Designing a minibinder against an HTH hxlR-type protein

The target was an HTH hxlR-type domain-containing protein from Actinomycetes.

Target sequence: MSPTNTAVSPPVAAPIPEGPCGDDDCGIRDVLDRLGDKWTVLVVVELAKGVRRFRELERAIPGISQRMLTLTTKRLWRDGLVERTVYPTIPPQVEYRLTPVGRSLSDVVNGLADWSREHKDAIATARSDWDAAQEPRR

Starting binder sequence: GDELERRAYEVIDRHDAAVLSARSDEEWERLKERAGRDLYRELGADLDPEEQLLAYSLFEVSFGVPEGDPEEQARRARRFLARVRQ

Predicted starting complex, target first:
Amino acid sequence: MSPTNTAVSPPVAAPIPEGPCGDDDCGIRDVLDRLGDKWTVLVVVELAKGVRRFRELERAIPGISQRMLTLTTKRLWRDGLVERTVYPTIPPQVEYRLTPVGRSLSDVVNGLADWSREHKDAIATARSDWDAAQEPRR
Amino acid sequence: GDELERRAYEVIDRHDAAVLSARSDEEWERLKERAGRDLYRELGADLDPEEQLLAYSLFEVSFGVPEGDPEEQARRARRFLARVRQ
């Protein structure tokens, strides 16, 4: 190993990093399962904008049913990602907000969205080039 | 807090898993109605109108009923309570 300066030299060969969690189950599969759920992501993204009531979430997420929104918010609440507050007025009012852990997840989601936005055209072009290079359809 | 709230949530919690396991919006509505009927039955007819409305409101928000026009909310509550009394 030839050190060159303090900014760039690893003076000792570092072990090759294991995967993102090493040998342990760090919970990444559970997180990926959550991120694969369209409704979960859309609710988290909306709540990152501020505190919302149930109808505000429903209106902000076209196509979500009351059943799916209820299920999604309860899952997030059970996981400690969302806080649910009930005001027992008439009519009752319910507010949803991200917890600090939920906020950190929304930052990861937004980072993924930014990456996707930056690269989507390049990915589409590569896919199109691949498809065009395959054998002619029968 | 309130003893009424505690009793209401005991009933609601017994139905929670079934309602949230519904496979369609129609089944979800039917299972919610069953839970609401049990709530009224177990809390009893001795609740005054404000207590009945509070118990109904706790039931509705427990299953994610959206906030809305107060008049629409009151109409839903009256229709439900009328059906339960049949």

All structures and binding outcomes here were computed predictions, and none was measured experimentally.

Candidate 1 changed the starting binder, the initial baseline, from L to I at position 20, G to F at 68 and E to A at 72. It was predicted to bind worse. L20, in helix 1, had rested against target K74, while G68 in a loop had grazed target P91 and E72 in helix 4 had no lasting contact. The variant could not be placed reliably, leaving the cause unclear.

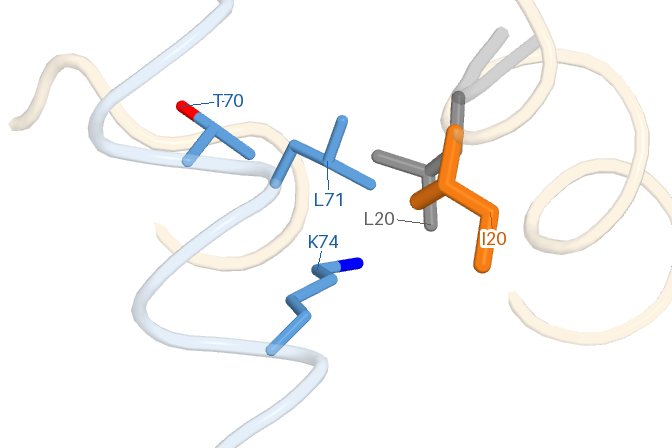
L to I at binder position 20 near target T70, L71 and K74, with the old side chain gray, the new one orange and target residues blue. Dashes in these pictures mark polar contacts in a single prediction; the text follows the consensus of the predictions, so the two can differ.

Candidate 2 carried a single mutation, W to L at position 28, which was expected to hurt greatly. From helix 2, W28 had lain against target Q66 and R67. With leucine, no dependable binding pose emerged. A smaller aliphatic group probably could not replace the broad ring covering these long side chains.

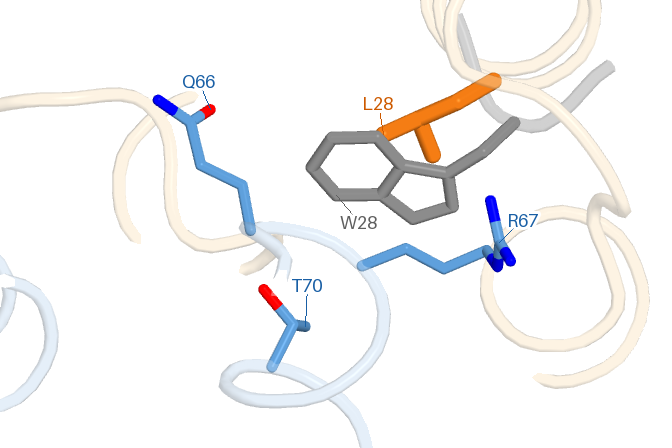
W to L at binder position 28, beside target Q66, R67 and T70.

Candidate 3 combined W to F at position 28, S to T at 57, F to Y at 63 and G to F at 64. It was inferior by the score. Besides the W28 contacts, the baseline had helix 3 residues S57 against target P92 and F63 hydrogen bonding through its backbone to target T70. Loop residue G64 had skimmed target F54 and T70, so added bulk may have crowded that spot, but the new pose was too uncertain to tell.

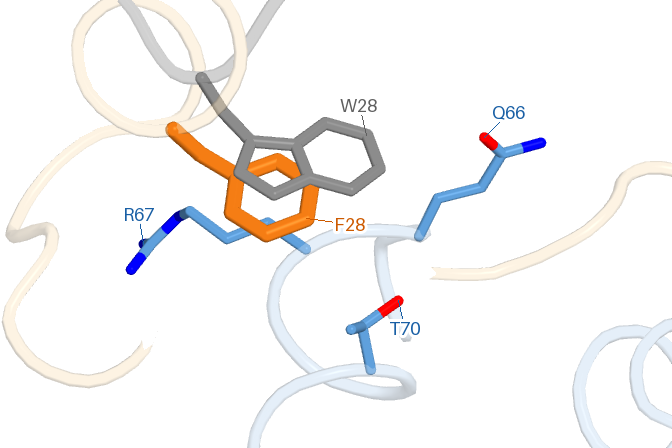
W to F at binder position 28, with target Q66, R67 and T70.

Candidate 4, with A to V at position 22, D to E at 25 and Q to G at 73, was predicted to bind worse. Target R67 had been held by the loop backbone of A22 and a salt bridge from D25 in helix 2, while Q73 in helix 4 had touched target P91. Glutamate kept the charge but lengthened the reach, and glycine tends to destabilize helices. Without a trustworthy pose, neither explanation could be checked.

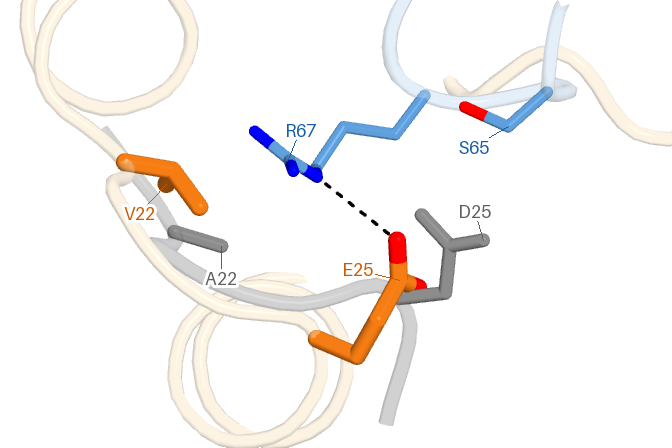
D to E at binder position 25 and A to V at 22, near target S65 and R67.

Candidate 5 introduced R to E at position 23, D to V at 25 and L to N at 53, which together were predicted to weaken binding sharply. Loop residue R23 had only brushed target R67, but valine removed the charge that paired D25 with it. Asparagine put a polar group where L53, in helix 3, had met the hydrophobic target I90. Either loss could have mattered, and the variant's placement was unreliable.

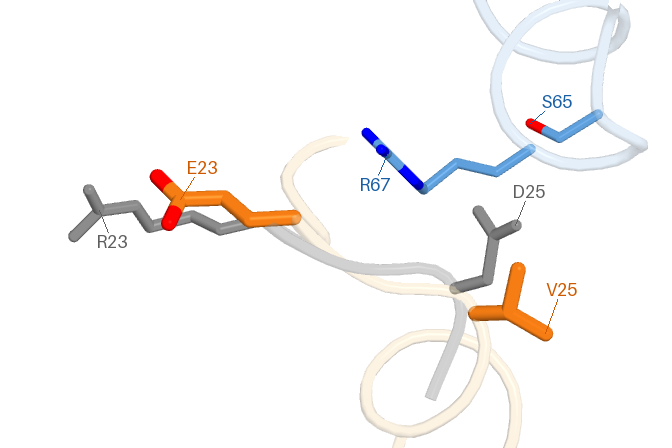
D to V at binder position 25 and R to E at 23 near target S65 and R67, with the variant laid onto the earlier pose.

Candidate 6 made W to F at position 28 alone and was predicted to bind about as well as the baseline, which stayed in place. F28 kept the packing against target Q66 and R67 and also reached T70. Set beside the leucine result, this suggested that an aromatic face was what counted, and that candidate 3 had suffered from its other mutations or their combination.

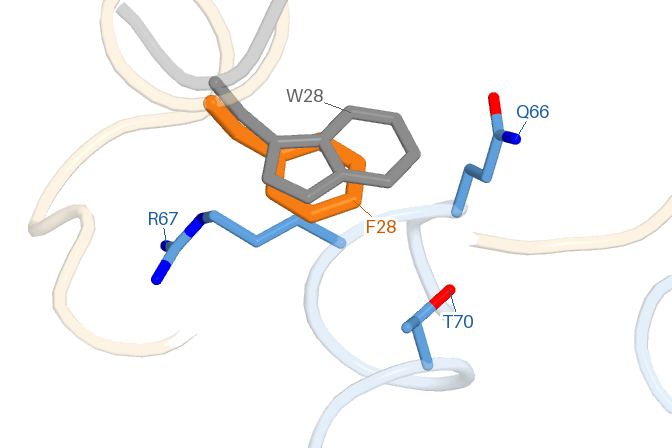
W to F at binder position 28, next to target Q66, R67 and T70.

In candidate 7, P to I at position 66 was expected to hurt. Binder P66, in the loop between helices 3 and 4, had nestled against target F54 and R55. The variant had no clear pose. Since isoleucine is also nonpolar, the missing feature may have been proline's compact shape or its restraint on the backbone.

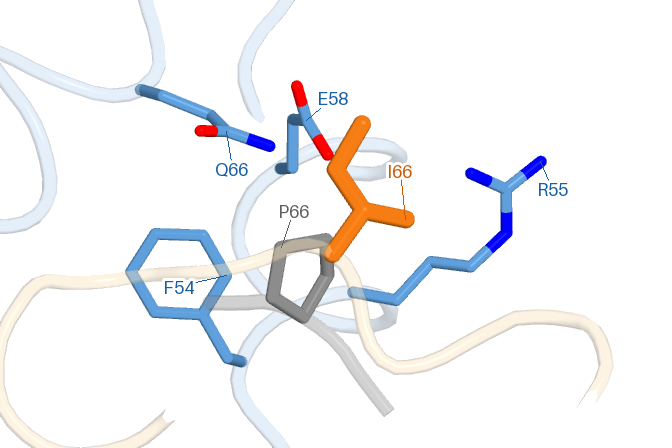
P to I at binder position 66, near target F54, R55, E58 and Q66.

Candidate 8, L to A at position 58, was predicted to bind better and became the baseline. Neither side chain at this helix 3 position made steady contact with the target, so the effect was presumably indirect. Binder E67 gained a salt bridge to target R55, P66 reached target P92, and P70 shifted from target P91 to I90, while F63 lost its hydrogen bond to target T70.

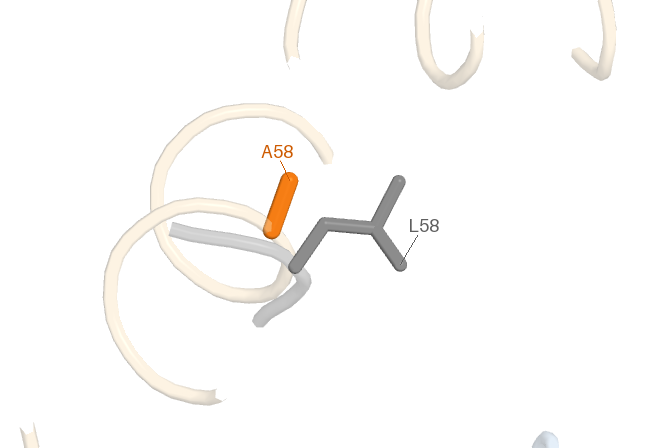
L to A at binder position 58, with no target residue close enough to draw.

Candidate 9 paired V to G at position 65 with Q to F at 73. The pair was predicted to strengthen binding and was carried forward. In the loop, V65 had leaned on target F54 and Q66, whereas G65 made a backbone hydrogen bond to target R55. F73 extended glutamine's contact with target P91 to include P92. Aromatic rings stack well on prolines, though either mutation could have supplied the gain.

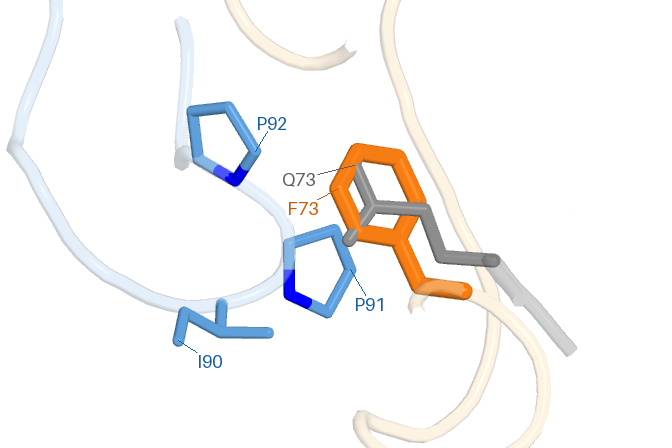
Q to F at binder position 73, beside target I90, P91 and P92.

Candidate 10 brought A to L at position 22, R to Y at 23, D to Y at 25 and L to I at 53, and was far inferior by the score. It enlarged or reshaped the residues facing target R67, removed the D25 salt bridge, and altered the side chain touching target I90. No credible pose remained. As in candidate 5, positions 23, 25 and 53 changed together, so their effects could not be separated.

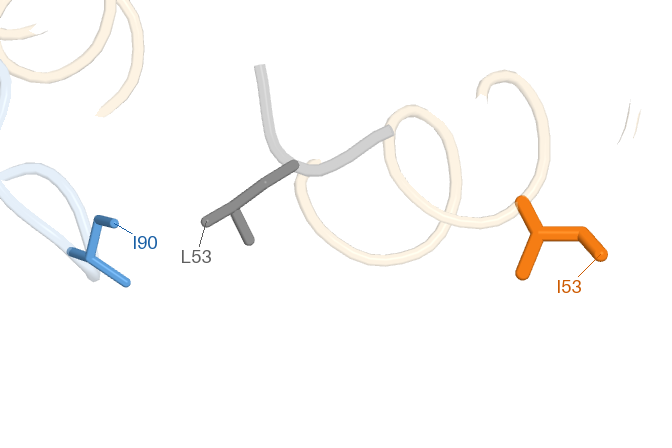
L to I at binder position 53 near target I90, with the variant laid onto the earlier pose.

Candidate 11, A to V at position 55, left predicted binding essentially unchanged and was not kept. This helix 3 position made no sustained target contact with either residue, and the extra bulk was apparently tolerated.

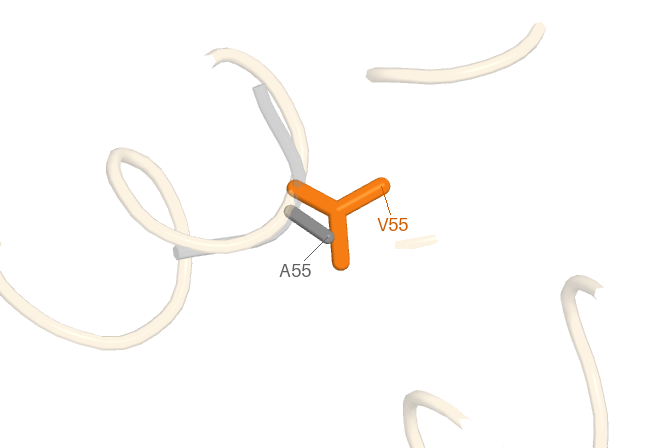
A to V at binder position 55, with no target residue near enough to show.

Candidate 12 changed D to A at position 16, E to T at 60 and E to D at 67. It was superior by the score and became the baseline. A16 gave up a salt bridge from helix 1 to target K74, and T60 in helix 3 only grazed target P92. In the loop, E67 had paired with target R55. The shorter D67 lay against target R53 and R55, hydrogen bonded to the backbones of target F54, R55 and V94, and made a backbone-to-backbone bond with target P92. Exposed backbone NH groups suit a carboxylate, making this a plausible, though unisolated, source of the gain.

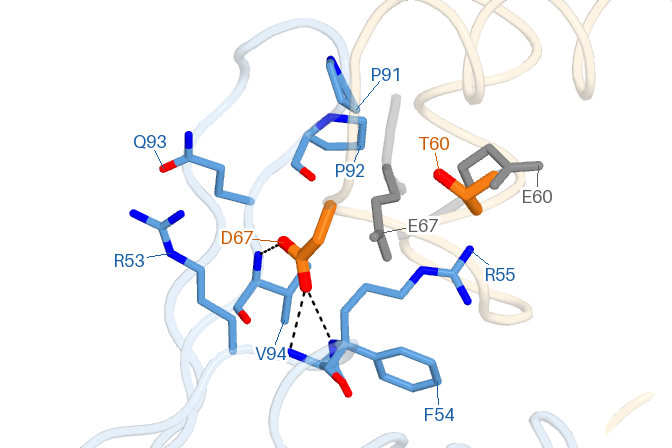
E to D at binder position 67 and E to T at 60, with target R53, F54, R55 and P91 through V94.

Candidate 13, with L to M at position 20, W to F at 28 and F to Q at 73, was predicted to bind worse. M20 and F28 retained their predecessors' contacts and added target T70 and Q66, respectively. Q73, however, touched only target P91, where F73 had covered I90, P91 and P92, and binder L53 also lost target I90. Since phenylalanine at 28 had been neutral earlier, losing the ring at 73 was a reasonable suspect.

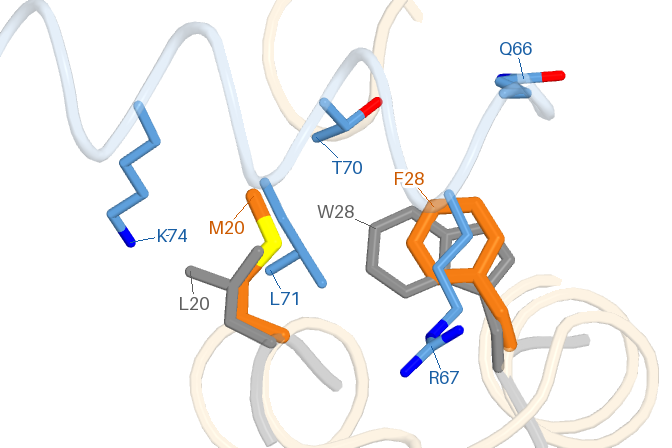
W to F at binder position 28 and L to M at 20, with target Q66, R67, T70, L71 and K74.

Candidate 14 combined D to E at position 25, D to Q at 67, P to E at 70 and F to A at 73. These were expected to hurt substantially. E25 preserved the bonds to target S65 and R67, and E70 in helix 4 still met target P91. But Q67 lost the aspartate's hydrogen bonds and merely skimmed target R55, while A73 kept only target P91. Those losses probably outweighed what survived.

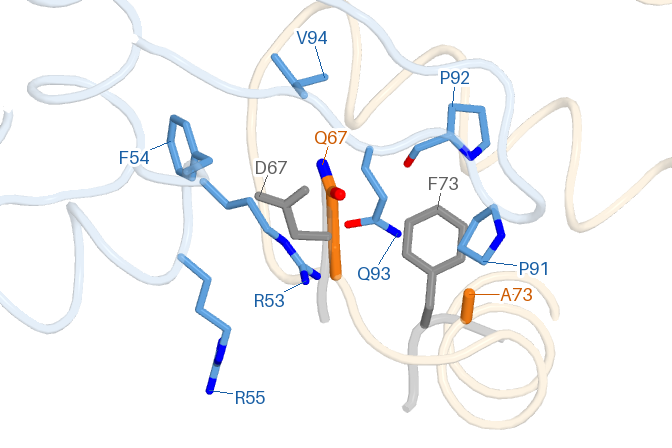
D to Q at binder position 67 and F to A at 73, with target R53, F54, R55 and P91 through V94.

Candidate 15 made E to R at position 5, V to I at 11, F to L at 59 and R to E at 76. It was predicted to bind better and was adopted. From helix 1, R5 newly rested on target P88 and hydrogen bonded to its backbone. In helix 4, R76 had put positive charge near target R55, so glutamate likely relieved repulsion despite making little contact. Positions 11 and 59 stayed off the interface, while binder W28 and K32 gained hydrogen bonds to target Q66. No single mutation could be credited.

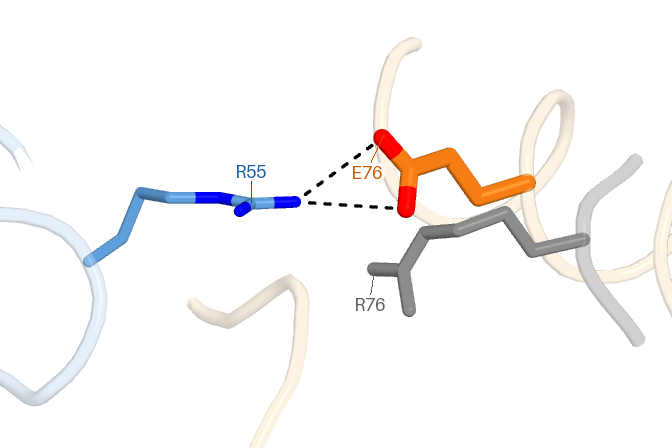
R to E at binder position 76, near target R55.

Candidate 16, F to D at position 73, was predicted to weaken binding. D73 kept target P91 but lost P92, and the hydrogen bonds from binder R5 to target P88 and binder W28 to target Q66 disappeared. This isolated mutation supported the inference that the target's prolines preferred a large nonpolar ring to a small charged group.

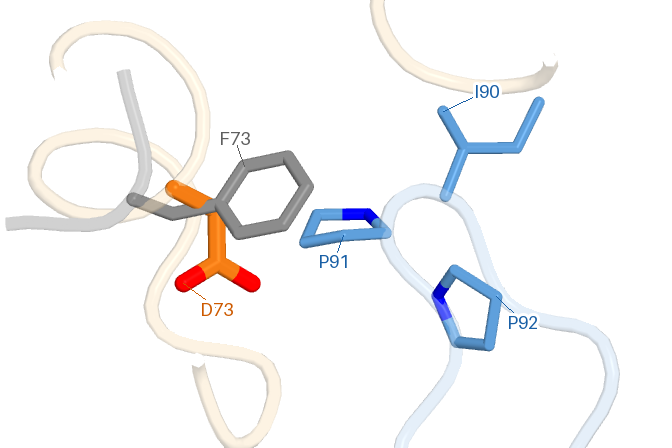
F to D at binder position 73, beside target I90, P91 and P92.

Candidate 17 introduced S to W at position 24, P to E at 66, D to W at 67 and E to D at 72, and was predicted to bind much worse. Loop position 24 only brushed target R67 before and after. E66 lost proline's snug fit against target R55, and the shorter D72 lost the salt bridge E72 had made to that arginine. W67 gave up the bonds to target R53 and F54, and binder G68 lost its backbone bond to target P92. The loop's grip appeared to have come apart.

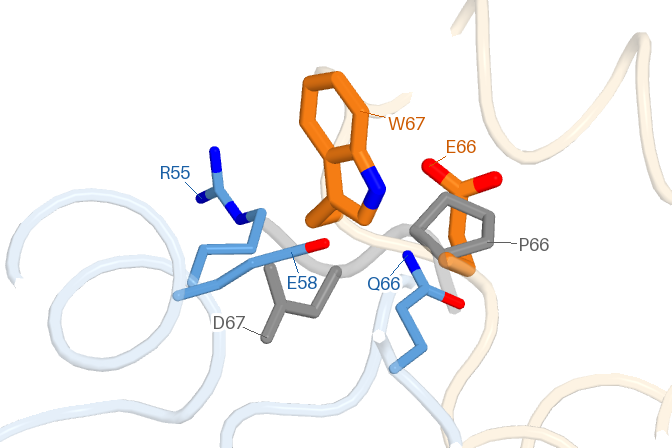
D to W at binder position 67 and P to E at 66 near target R55, E58 and Q66, with the old binder laid onto the new pose.

The best design was candidate 15, which accumulated the mutations of candidates 8, 9 and 12. It had a confidently modelled interface and was predicted to bind far better than the start.

Final binder sequence: GDELRRRAYEIIDRHAAAVLSARSDEEWERLKERAGRDLYRELGADLDPEEQLLAYSALTVSFGGPDGDPEEFAREARRFLARVRQ

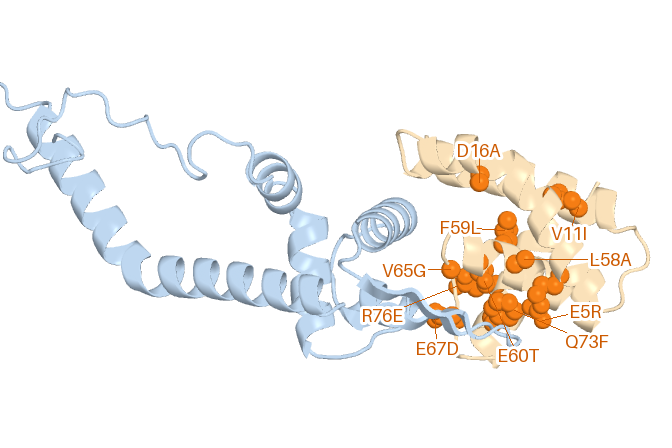
The whole final complex, with the target pale blue, the binder pale orange and side chains that differ from the start as orange spheres.

The predictions favored a binder that gripped three neighboring regions of the target. Around target S65 through K74, they favored an aromatic residue at binder position 28, tryptophan or phenylalanine but not leucine. It was supported by an acid at 25 pairing with target R67, the backbone of A22, and L20 against target L71 and K74.

At target R53 through R55, they favored proline at binder position 66, a short aspartate at 67, and glutamates at 72 and 76 in place of nearby positive charge, although only position 66 was tested alone. Along the target's P88 to P92 loop, they favored phenylalanine at binder position 73 on the prolines, with L53 and L54 against target I90 and R5 reaching the backbone of target P88. Away from the interface, they preferred alanine to leucine at binder position 58.

The changes to avoid were losing the ring at binder position 28 or 73 and replacing proline at 66. Removing the acid at 25 or 67 also accompanied large predicted losses, though always alongside other mutations.